# Fitting a nanobody to a Clostridium phage tail protein

A protein surface that mixes greasy side chains with charges of both signs is an awkward thing to bind. Covering the greasy parts is favorable, but any charge or backbone group stripped of water along the way needs a new partner. Our target, a phage tail protein from Clostridium (possibly just one domain of it), offers such a surface, with methionines and phenylalanines lying among lysines and acids.

The target sequence: MASDVITDKAKEKMVKARAGDITFPKITHMVFGDGAIEEDGKPIAPFSSDNSLKNELIKKAIDGHTYPSINICRYSCTLTKEDLVDKNINEIGLVDAEGDLICIKTFGNKYKDSDMEMIFEIDDEF

The starting nanobody: DVQLVESGGGLVQPGGSLRLSCAASGDTFGISDMGWYRQAPGKQRELVATISSGGSTNYADSVKGRFTISRDNAKNTVYLQMNSLRPEDTAVYYCNALKPIGPGFSIVYWGQGTLVTVSS

A model of the two together, with the target as the first chain:
């Protein structure tokens, strides 16, 4: 199973927005990387104190979002056939309008070639 | 690998009906959602309808009440019944299928599309 975390920065924004001290920024992008793997092929678990992917390869605007249930917002992002050709992907995250990393998900390598279009989904659950 | 082949497109008068079909073949085990999208000239591809393996459906507002998506899981085939067609429904219609490769991760397969033209 993938490992995931909500960042400390995201938690800070949540409590401040609830208190009325900031406006909660929108989720705008998904980021993809290949740095969250050990030499033996095991995924590296993210830390809530992380403020970036271990090795970001691309940042793409989200396709949009849906609400699969009352407490879950599901964001999706598509890597087209032209994106990340011949790359492994093992880490993803959501980025808000202020450029801050909100969550990180790490997993075993998913190889991307030029014949594949891939959709990645991240659920934002409360 | 999964191949998707659409059929059923054509020329139809406003107010008419068409039924599109899309058959998946190849490595079809584990296909989850299937759907229909359309792309008119000069526009981005847009969602028309989706259907999950369990039968849950979702429709674009512009087609609600006129289009019905259905699927036959045994045949890995998805259908789009299009009624009360309008000139603005003119587009190439694409079928897609999602094959999960992990929680929240899917490969997307697309068909080559079938043209629907609605004009008098």

Every structure and binding effect here is computed, and none is measured. Residues are numbered sequentially along each chain, without an antibody numbering scheme. In each round a script mutates the template, meaning the best design so far, and the variant is compared with it. Mutations always refer to the binder.

## Round 1: I101T/S106Q

Both mutations fall in CDR3, the binder's third antigen-binding loop. The starting design cannot be placed reliably on the target, so Ile101 and Ser106 have no known partners. What happens to binding with I101T/S106Q?

It is predicted to deteriorate. The variant has no dependable pose either, leaving no contacts to explain the drop, and the template stays.

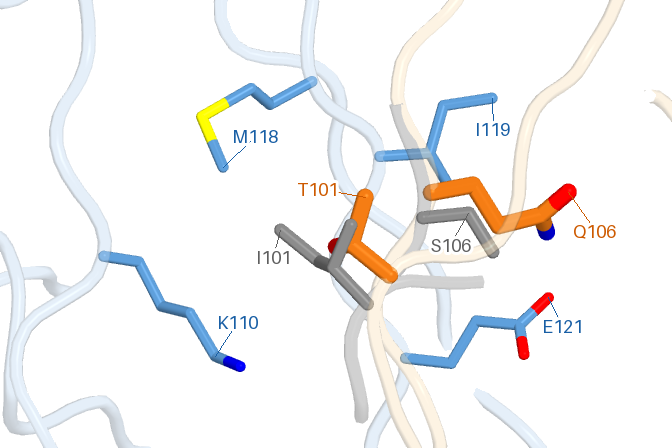
I101T/S106Q with the target's Lys110, Met118, Ile119 and Glu121, showing old side chains in gray, new ones in orange and target residues in blue. The close-ups each come from a single predicted structure, whose polar contacts are dashed; the text goes by what most predictions agree on, which may be fewer bonds.

## Round 2: P103G/F105R

Pro103 and Phe105, also in CDR3, likewise have no established contacts. Could P103G/F105R boost binding?

No, it is expected to reduce it. The binder still finds no convincing position. Losing a rigid proline or an aromatic ring could each be costly, but this pair cannot separate them, and neither mutation is kept.

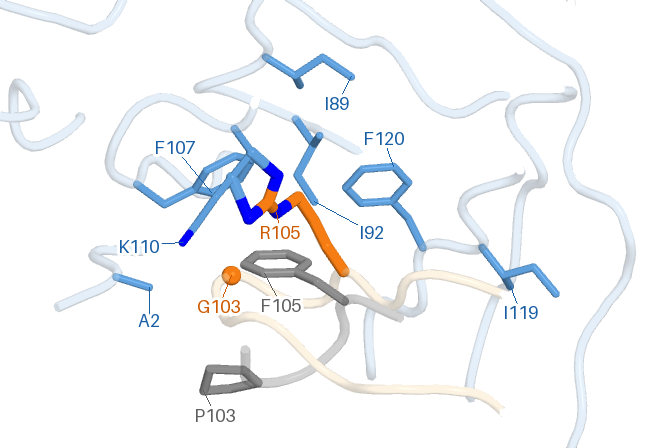
P103G/F105R with target residues including Phe107, Lys110 and Phe120.

## Round 3: Y109R

Tyr109 sits at the end of CDR3, with no partner we can assign. Would you keep the Y109R variant or drop it?

Keep it: predicted binding improves, and this becomes the template. Arg109 forms a salt bridge with the target's Asp113, hydrogen bonds to the backbone of Asp115 and rests against Met116. A long, positive side chain plausibly suits this acidic loop.

We also have a credible pose now. The binder's Gly104, Ser106 and Val108 make backbone hydrogen bonds to the target's Glu121, Ile119 and Glu117, respectively, the pattern of two strands pairing side by side.

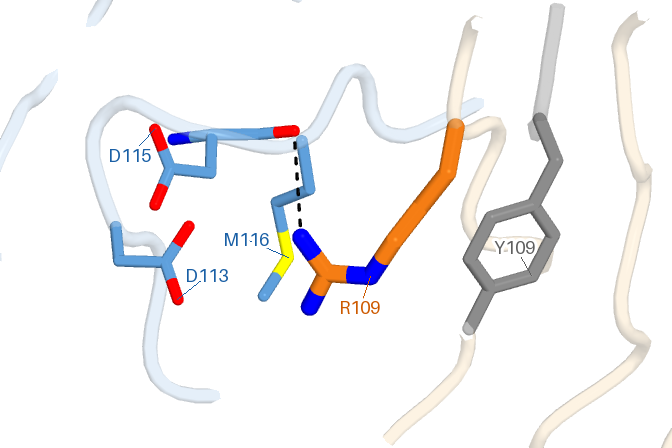
Y109R with the target's Asp113, Asp115 and Met116.

## Round 4: G104L

The binder's Gly104 has no side chain and meets the target's Glu121 backbone to backbone. Does G104L impair binding?

Yes, the prediction is much worse, and the template stands. The model can no longer place the binder with confidence. Leucine restricts the backbone more than glycine does, which may matter, but no contacts reveal the cause.

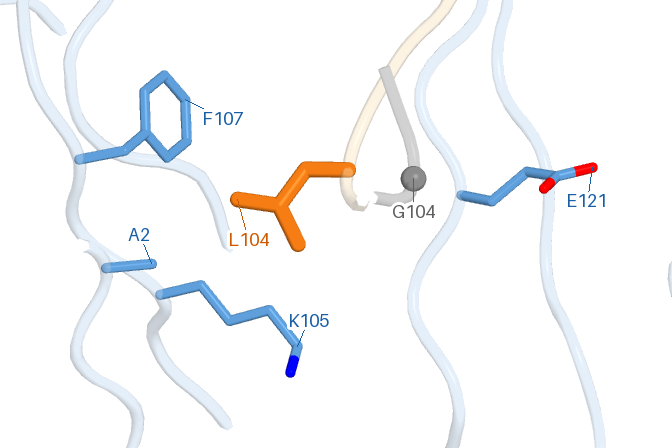
G104L with the target's Ala2, Lys105, Phe107 and Glu121.

## Round 5: S106N/V108R

The binder's Ser106 and Val108 pair with the target's backbone at Ile119 and Glu117, and the valine also leans on Ile119. Does S106N/V108R lose or gain affinity?

Neither, as far as the prediction can tell, so the template stays. Both backbone bonds survive, both new side chains touch the target's Ile119, and Arg108 lies against Glu117 in a salt bridge. Exposed salt bridges often barely repay the water they displace, which may be the case here.

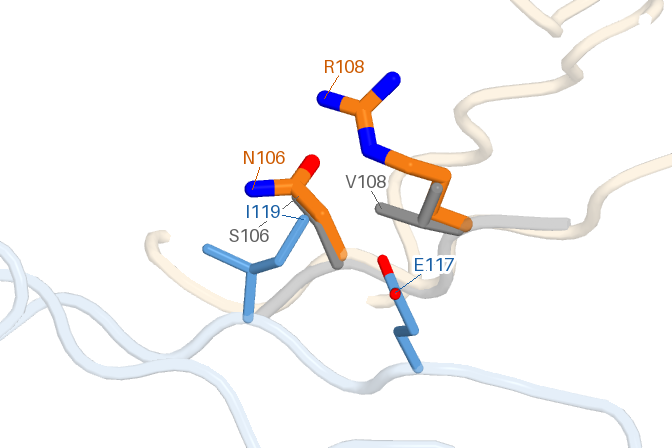
S106N/V108R with the target's Glu117 and Ile119.

## Round 6: F105Y

The binder's Phe105 nestles against the target's Phe107, Lys110 and Phe120. Could the hydroxyl added by F105Y cost the binder some of its grip?

Yes, the predicted grip loosens, and phenylalanine stays. The pose becomes uncertain. One reading is that this largely greasy spot offers the hydroxyl neither room nor a hydrogen-bond partner.

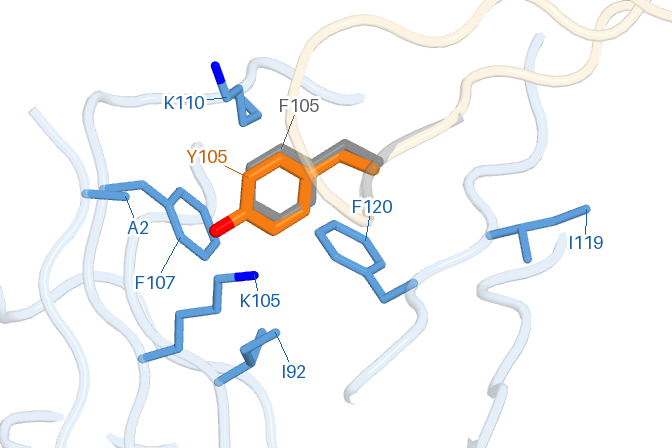
F105Y with target residues including Phe107, Lys110 and Phe120.

## Round 7: G102S/V108L

In CDR3, Gly102 makes no lasting contact, while Val108 bonds to the backbone of the target's Glu117 and touches Ile119. What happens to binding with G102S/V108L?

It is predicted to improve, and both mutations enter the template. Ser102 only grazes the target's Lys110. Leu108 keeps the backbone bond and reaches across both Glu117 and Ile119. Nearby, the binder's Phe105 trades contact with the target's Phe107 for Met118. Better packing or a less floppy loop could be responsible, so neither mutation gets sole credit.

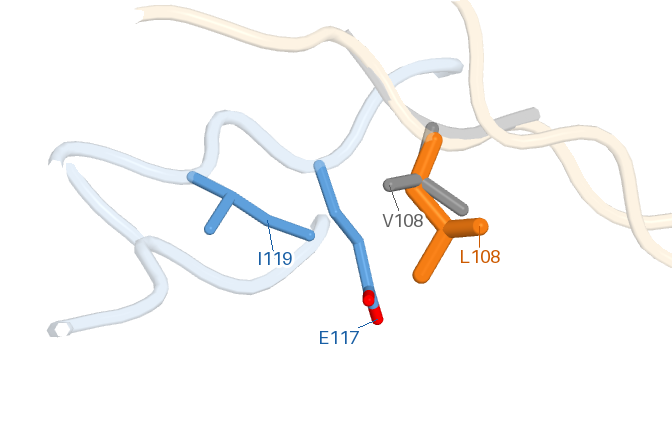
V108L with the target's Glu117 and Ile119.

## Round 8: G104D/L108F

The binder's Gly104 pairs with the target's Glu121, and Leu108 pairs with Glu117 while covering it and Ile119. Could G104D/L108F boost binding?

No, it is predicted to reduce binding sharply, and both mutations are discarded. No reliable pose remains. An aspartate might be repelled by the target's Glu121, or the ring at 108 might be too bulky.

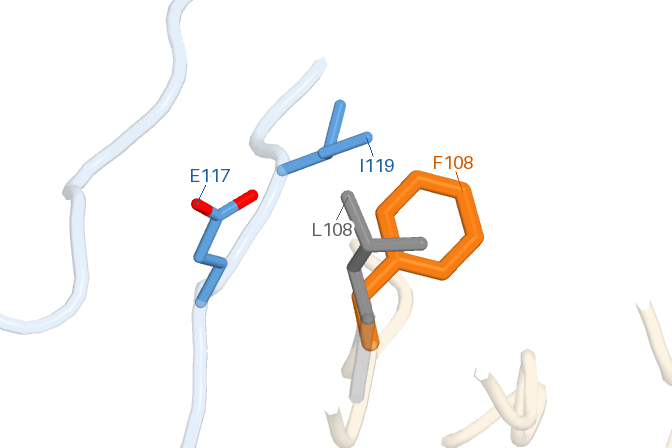
L108F with the target's Glu117 and Ile119.

## Round 9: P103Q/G104S

The binder's Pro103 brushes the target's Lys105, next to the backbone bond from Gly104 to Glu121. Would you keep P103Q/G104S or drop it?

Drop it: predicted binding suffers badly, and the binder's placement becomes doubtful. Proline and glycine often shape a turn, so replacing both may disturb the loop's approach to the target strand.

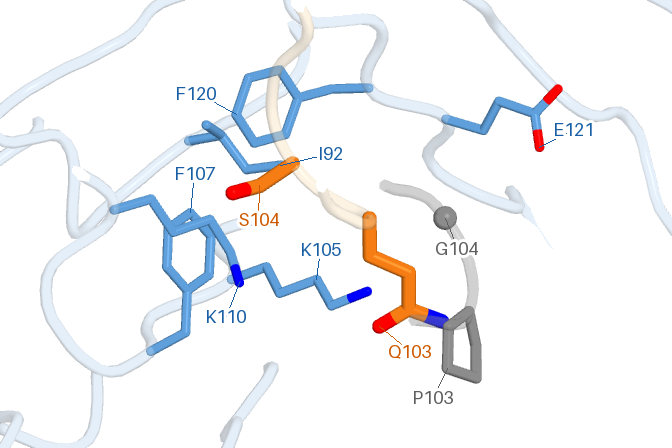
P103Q/G104S laid onto the earlier design's pose, with target residues including Lys105, Phe107 and Glu121.

## Round 10: G104L

This mutation returns on a template that now carries Ser102 and Leu108, with Gly104 still bonded to the target's Glu121. Does G104L impair binding here?

Yes, predicted binding is impaired, though less severely than before, and glycine stays. This time the pose holds: Leu104 keeps the backbone bond and touches the target's Ile92, Phe107 and Phe120. Evidently a side chain can fit here, but these favorable-looking contacts do not explain the loss.

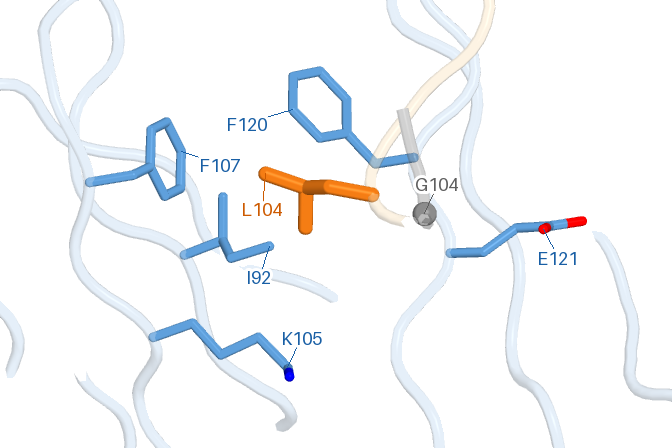
G104L with target residues including Ile92, Phe107, Phe120 and Glu121.

## Round 11: G104K/F105L

Beside Gly104 and its bond to the target's Glu121, the binder's Phe105 lies on the target's Lys110, Met118 and Phe120. Does G104K/F105L lose or gain affinity?

It is predicted to lose a great deal, and the template is unchanged. The model cannot settle on a pose. Leucine may fill the ring's space poorly, or lysine may be unwelcome near the target's own lysines.

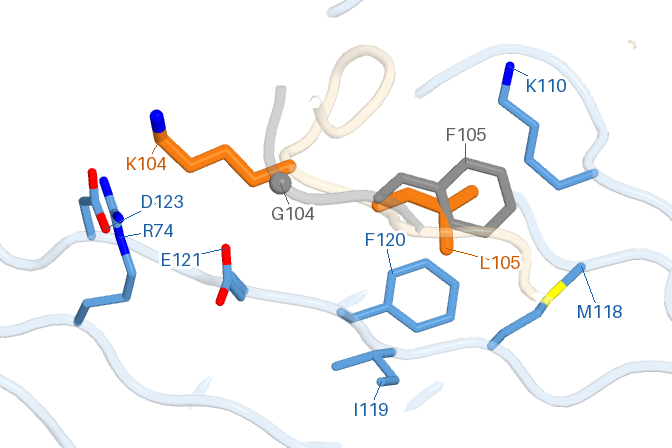
G104K/F105L with target residues including Lys110, Met118, Phe120 and Glu121.

## Round 12: I107Y

The binder's Ile107, midway along the paired stretch of CDR3, rests on the target's Met116. Could I107Y cost the binder some of its grip?

Yes, the predicted grip loosens greatly, and the variant is set aside. With no trustworthy pose, the contacts cannot tell us why.

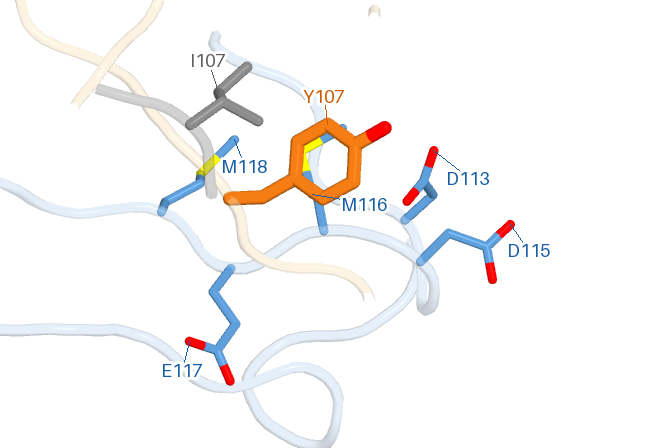
I107Y laid onto the earlier design's pose, with target residues including Met116, Glu117 and Met118.

## Round 13: F29S/I107Y

The binder's Phe29, in the CDR1 loop, has no steady contact with the target, and Ile107 still rests on Met116. What happens to binding with F29S/I107Y?

It is expected to improve greatly, giving a new template. Tyr107 spans the target's Met116 and Met118, and aromatic rings generally pack well against methionine. In the binder's framework, Trp110 gains a backbone bond to the target's Asp115, and Gln112 hydrogen bonds to the same residue. The binder's Arg45 also comes close to the target's like-charged Lys81.

Only F29S separates this variant from the previous one, yet Ser29 makes no steady contact either. It may act indirectly, by changing how the loops settle. Since it is never tried alone, the gain belongs to the pair.

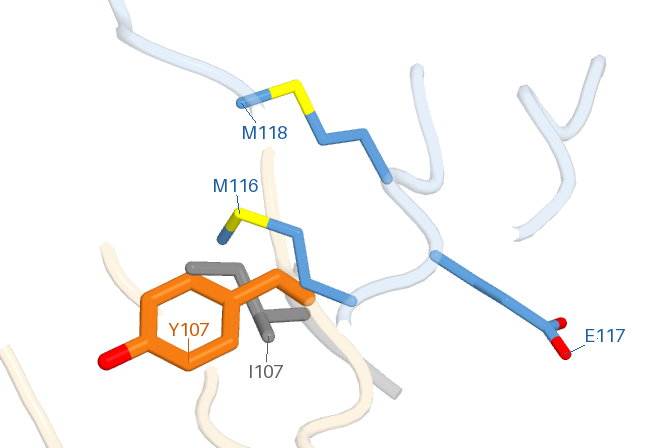
I107Y with the target's Met116, Glu117 and Met118.

## Round 14: G104S/R109K

The binder's Gly104 pairs with the target's Glu121, while Arg109 forms a salt bridge with Asp113 and touches Met116. Could G104S/R109K boost binding?

No, predicted binding falls sharply, and the template stays. Ser104 keeps the backbone bond and adds a hydrogen bond to the target's Lys105. Lys109 keeps the salt bridge but lies against Asp115 instead of Met116. Arginine's broad, flat tip may matter beyond its charge, although the serine could be equally responsible.

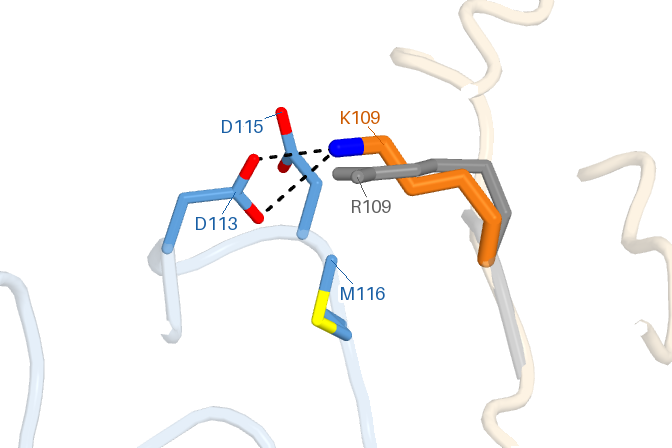
R109K with the target's Asp113, Asp115 and Met116.

## Round 15: F105S/R109Q

The binder's Phe105 covers the target's Lys110, Met118 and Phe120, and Arg109 engages Asp113 and Met116. Would you keep F105S/R109Q or drop it?

Drop it: predicted binding suffers heavily, and no convincing pose survives. Removing both a packed ring and a paired charge plausibly weakens the loop at two anchor points.

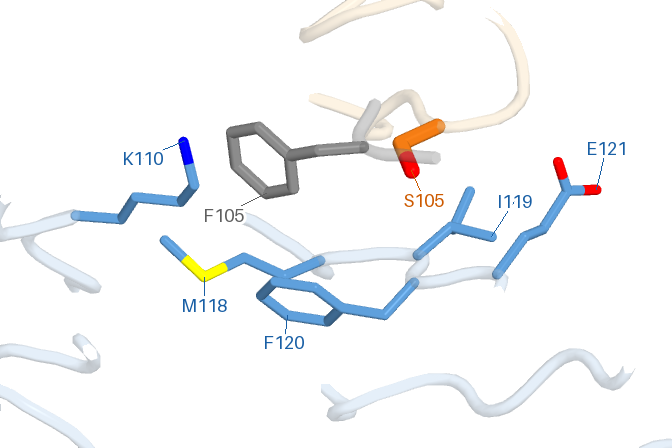
F105S laid onto the earlier design's pose, with target residues including Lys110, Met118 and Phe120.

## Round 16: G104F/S106R

The binder's Gly104 and Ser106 hold the target through backbone bonds, to Glu121 and Ile119. Does G104F/S106R impair binding?

No, it is predicted to improve binding, and it becomes the template. Both backbone bonds remain. Phe104 settles among the target's Ala2, Lys105, Phe107, Lys110 and Phe120, while Arg106 lies along Ile119 and forms a salt bridge with Glu121. A flat ring may suit this patch better than leucine does, but the arginine could account for some or all of the gain.

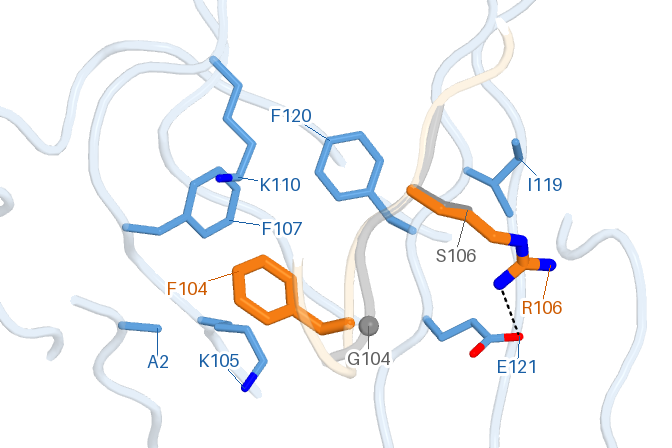
G104F/S106R with target residues including Lys105, Phe107, Ile119, Phe120 and Glu121.

## The resulting design

The best design overall comes from round 16 and carries F29S/G102S/G104F/S106R/I107Y/V108L/Y109R. It has a confidently modelled interface and is predicted to bind far better than the start.

Its sequence: DVQLVESGGGLVQPGGSLRLSCAASGDTSGISDMGWYRQAPGKQRELVATISSGGSTNYADSVKGRFTISRDNAKNTVYLQMNSLRPEDTAVYYCNALKPISPFFRYLRWGQGTLVTVSS

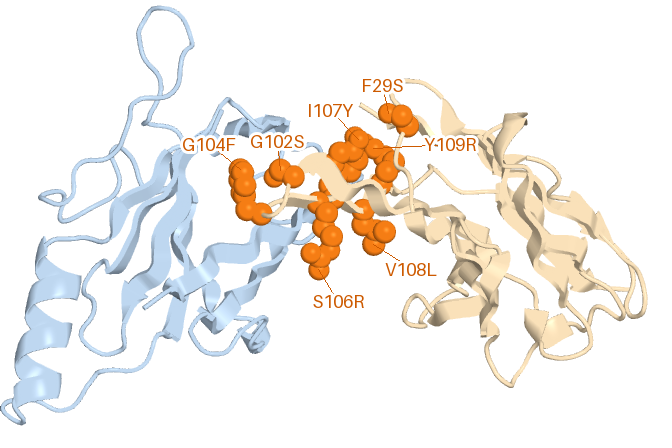
The whole final complex, with the target in pale blue, the binder in pale orange and side chains that differ from the start as orange spheres.

## What this target wants from a binder

The predictions favor a CDR3 that pairs like a strand with the target's backbone. Binder positions 104, 106 and 108 bond to the target's Glu121, Ile119 and Glu117, and framework Trp110 extends the pairing to Asp115.

Aromatic side chains suit the greasy patches. Every variant that replaces the binder's Phe105 is predicted to bind worse, even with tyrosine as the only change. Phenylalanine at 104 is favored together with Arg106, and tyrosine at 107 only together with Ser29. Leucine at 108, introduced with Ser102, covers the target's Glu117.

Arginine suits the acids at either end. The clearest case is the binder's Arg109, facing the target's Asp113, while Arg106 meets Glu121. The best design still leaves like charges close together, with the binder's Asp1 near the target's Asp113 and the binder's Arg45 near the target's Lys81, and relieving them is untested.

The predictions argue against leucine at 104. They also disfavor variants with small polar or charged residues there, or without Pro103 or Arg109, though those changes all come in pairs. Above all, avoid judging a mutation by its new contacts alone, since several variants add some with no predicted benefit.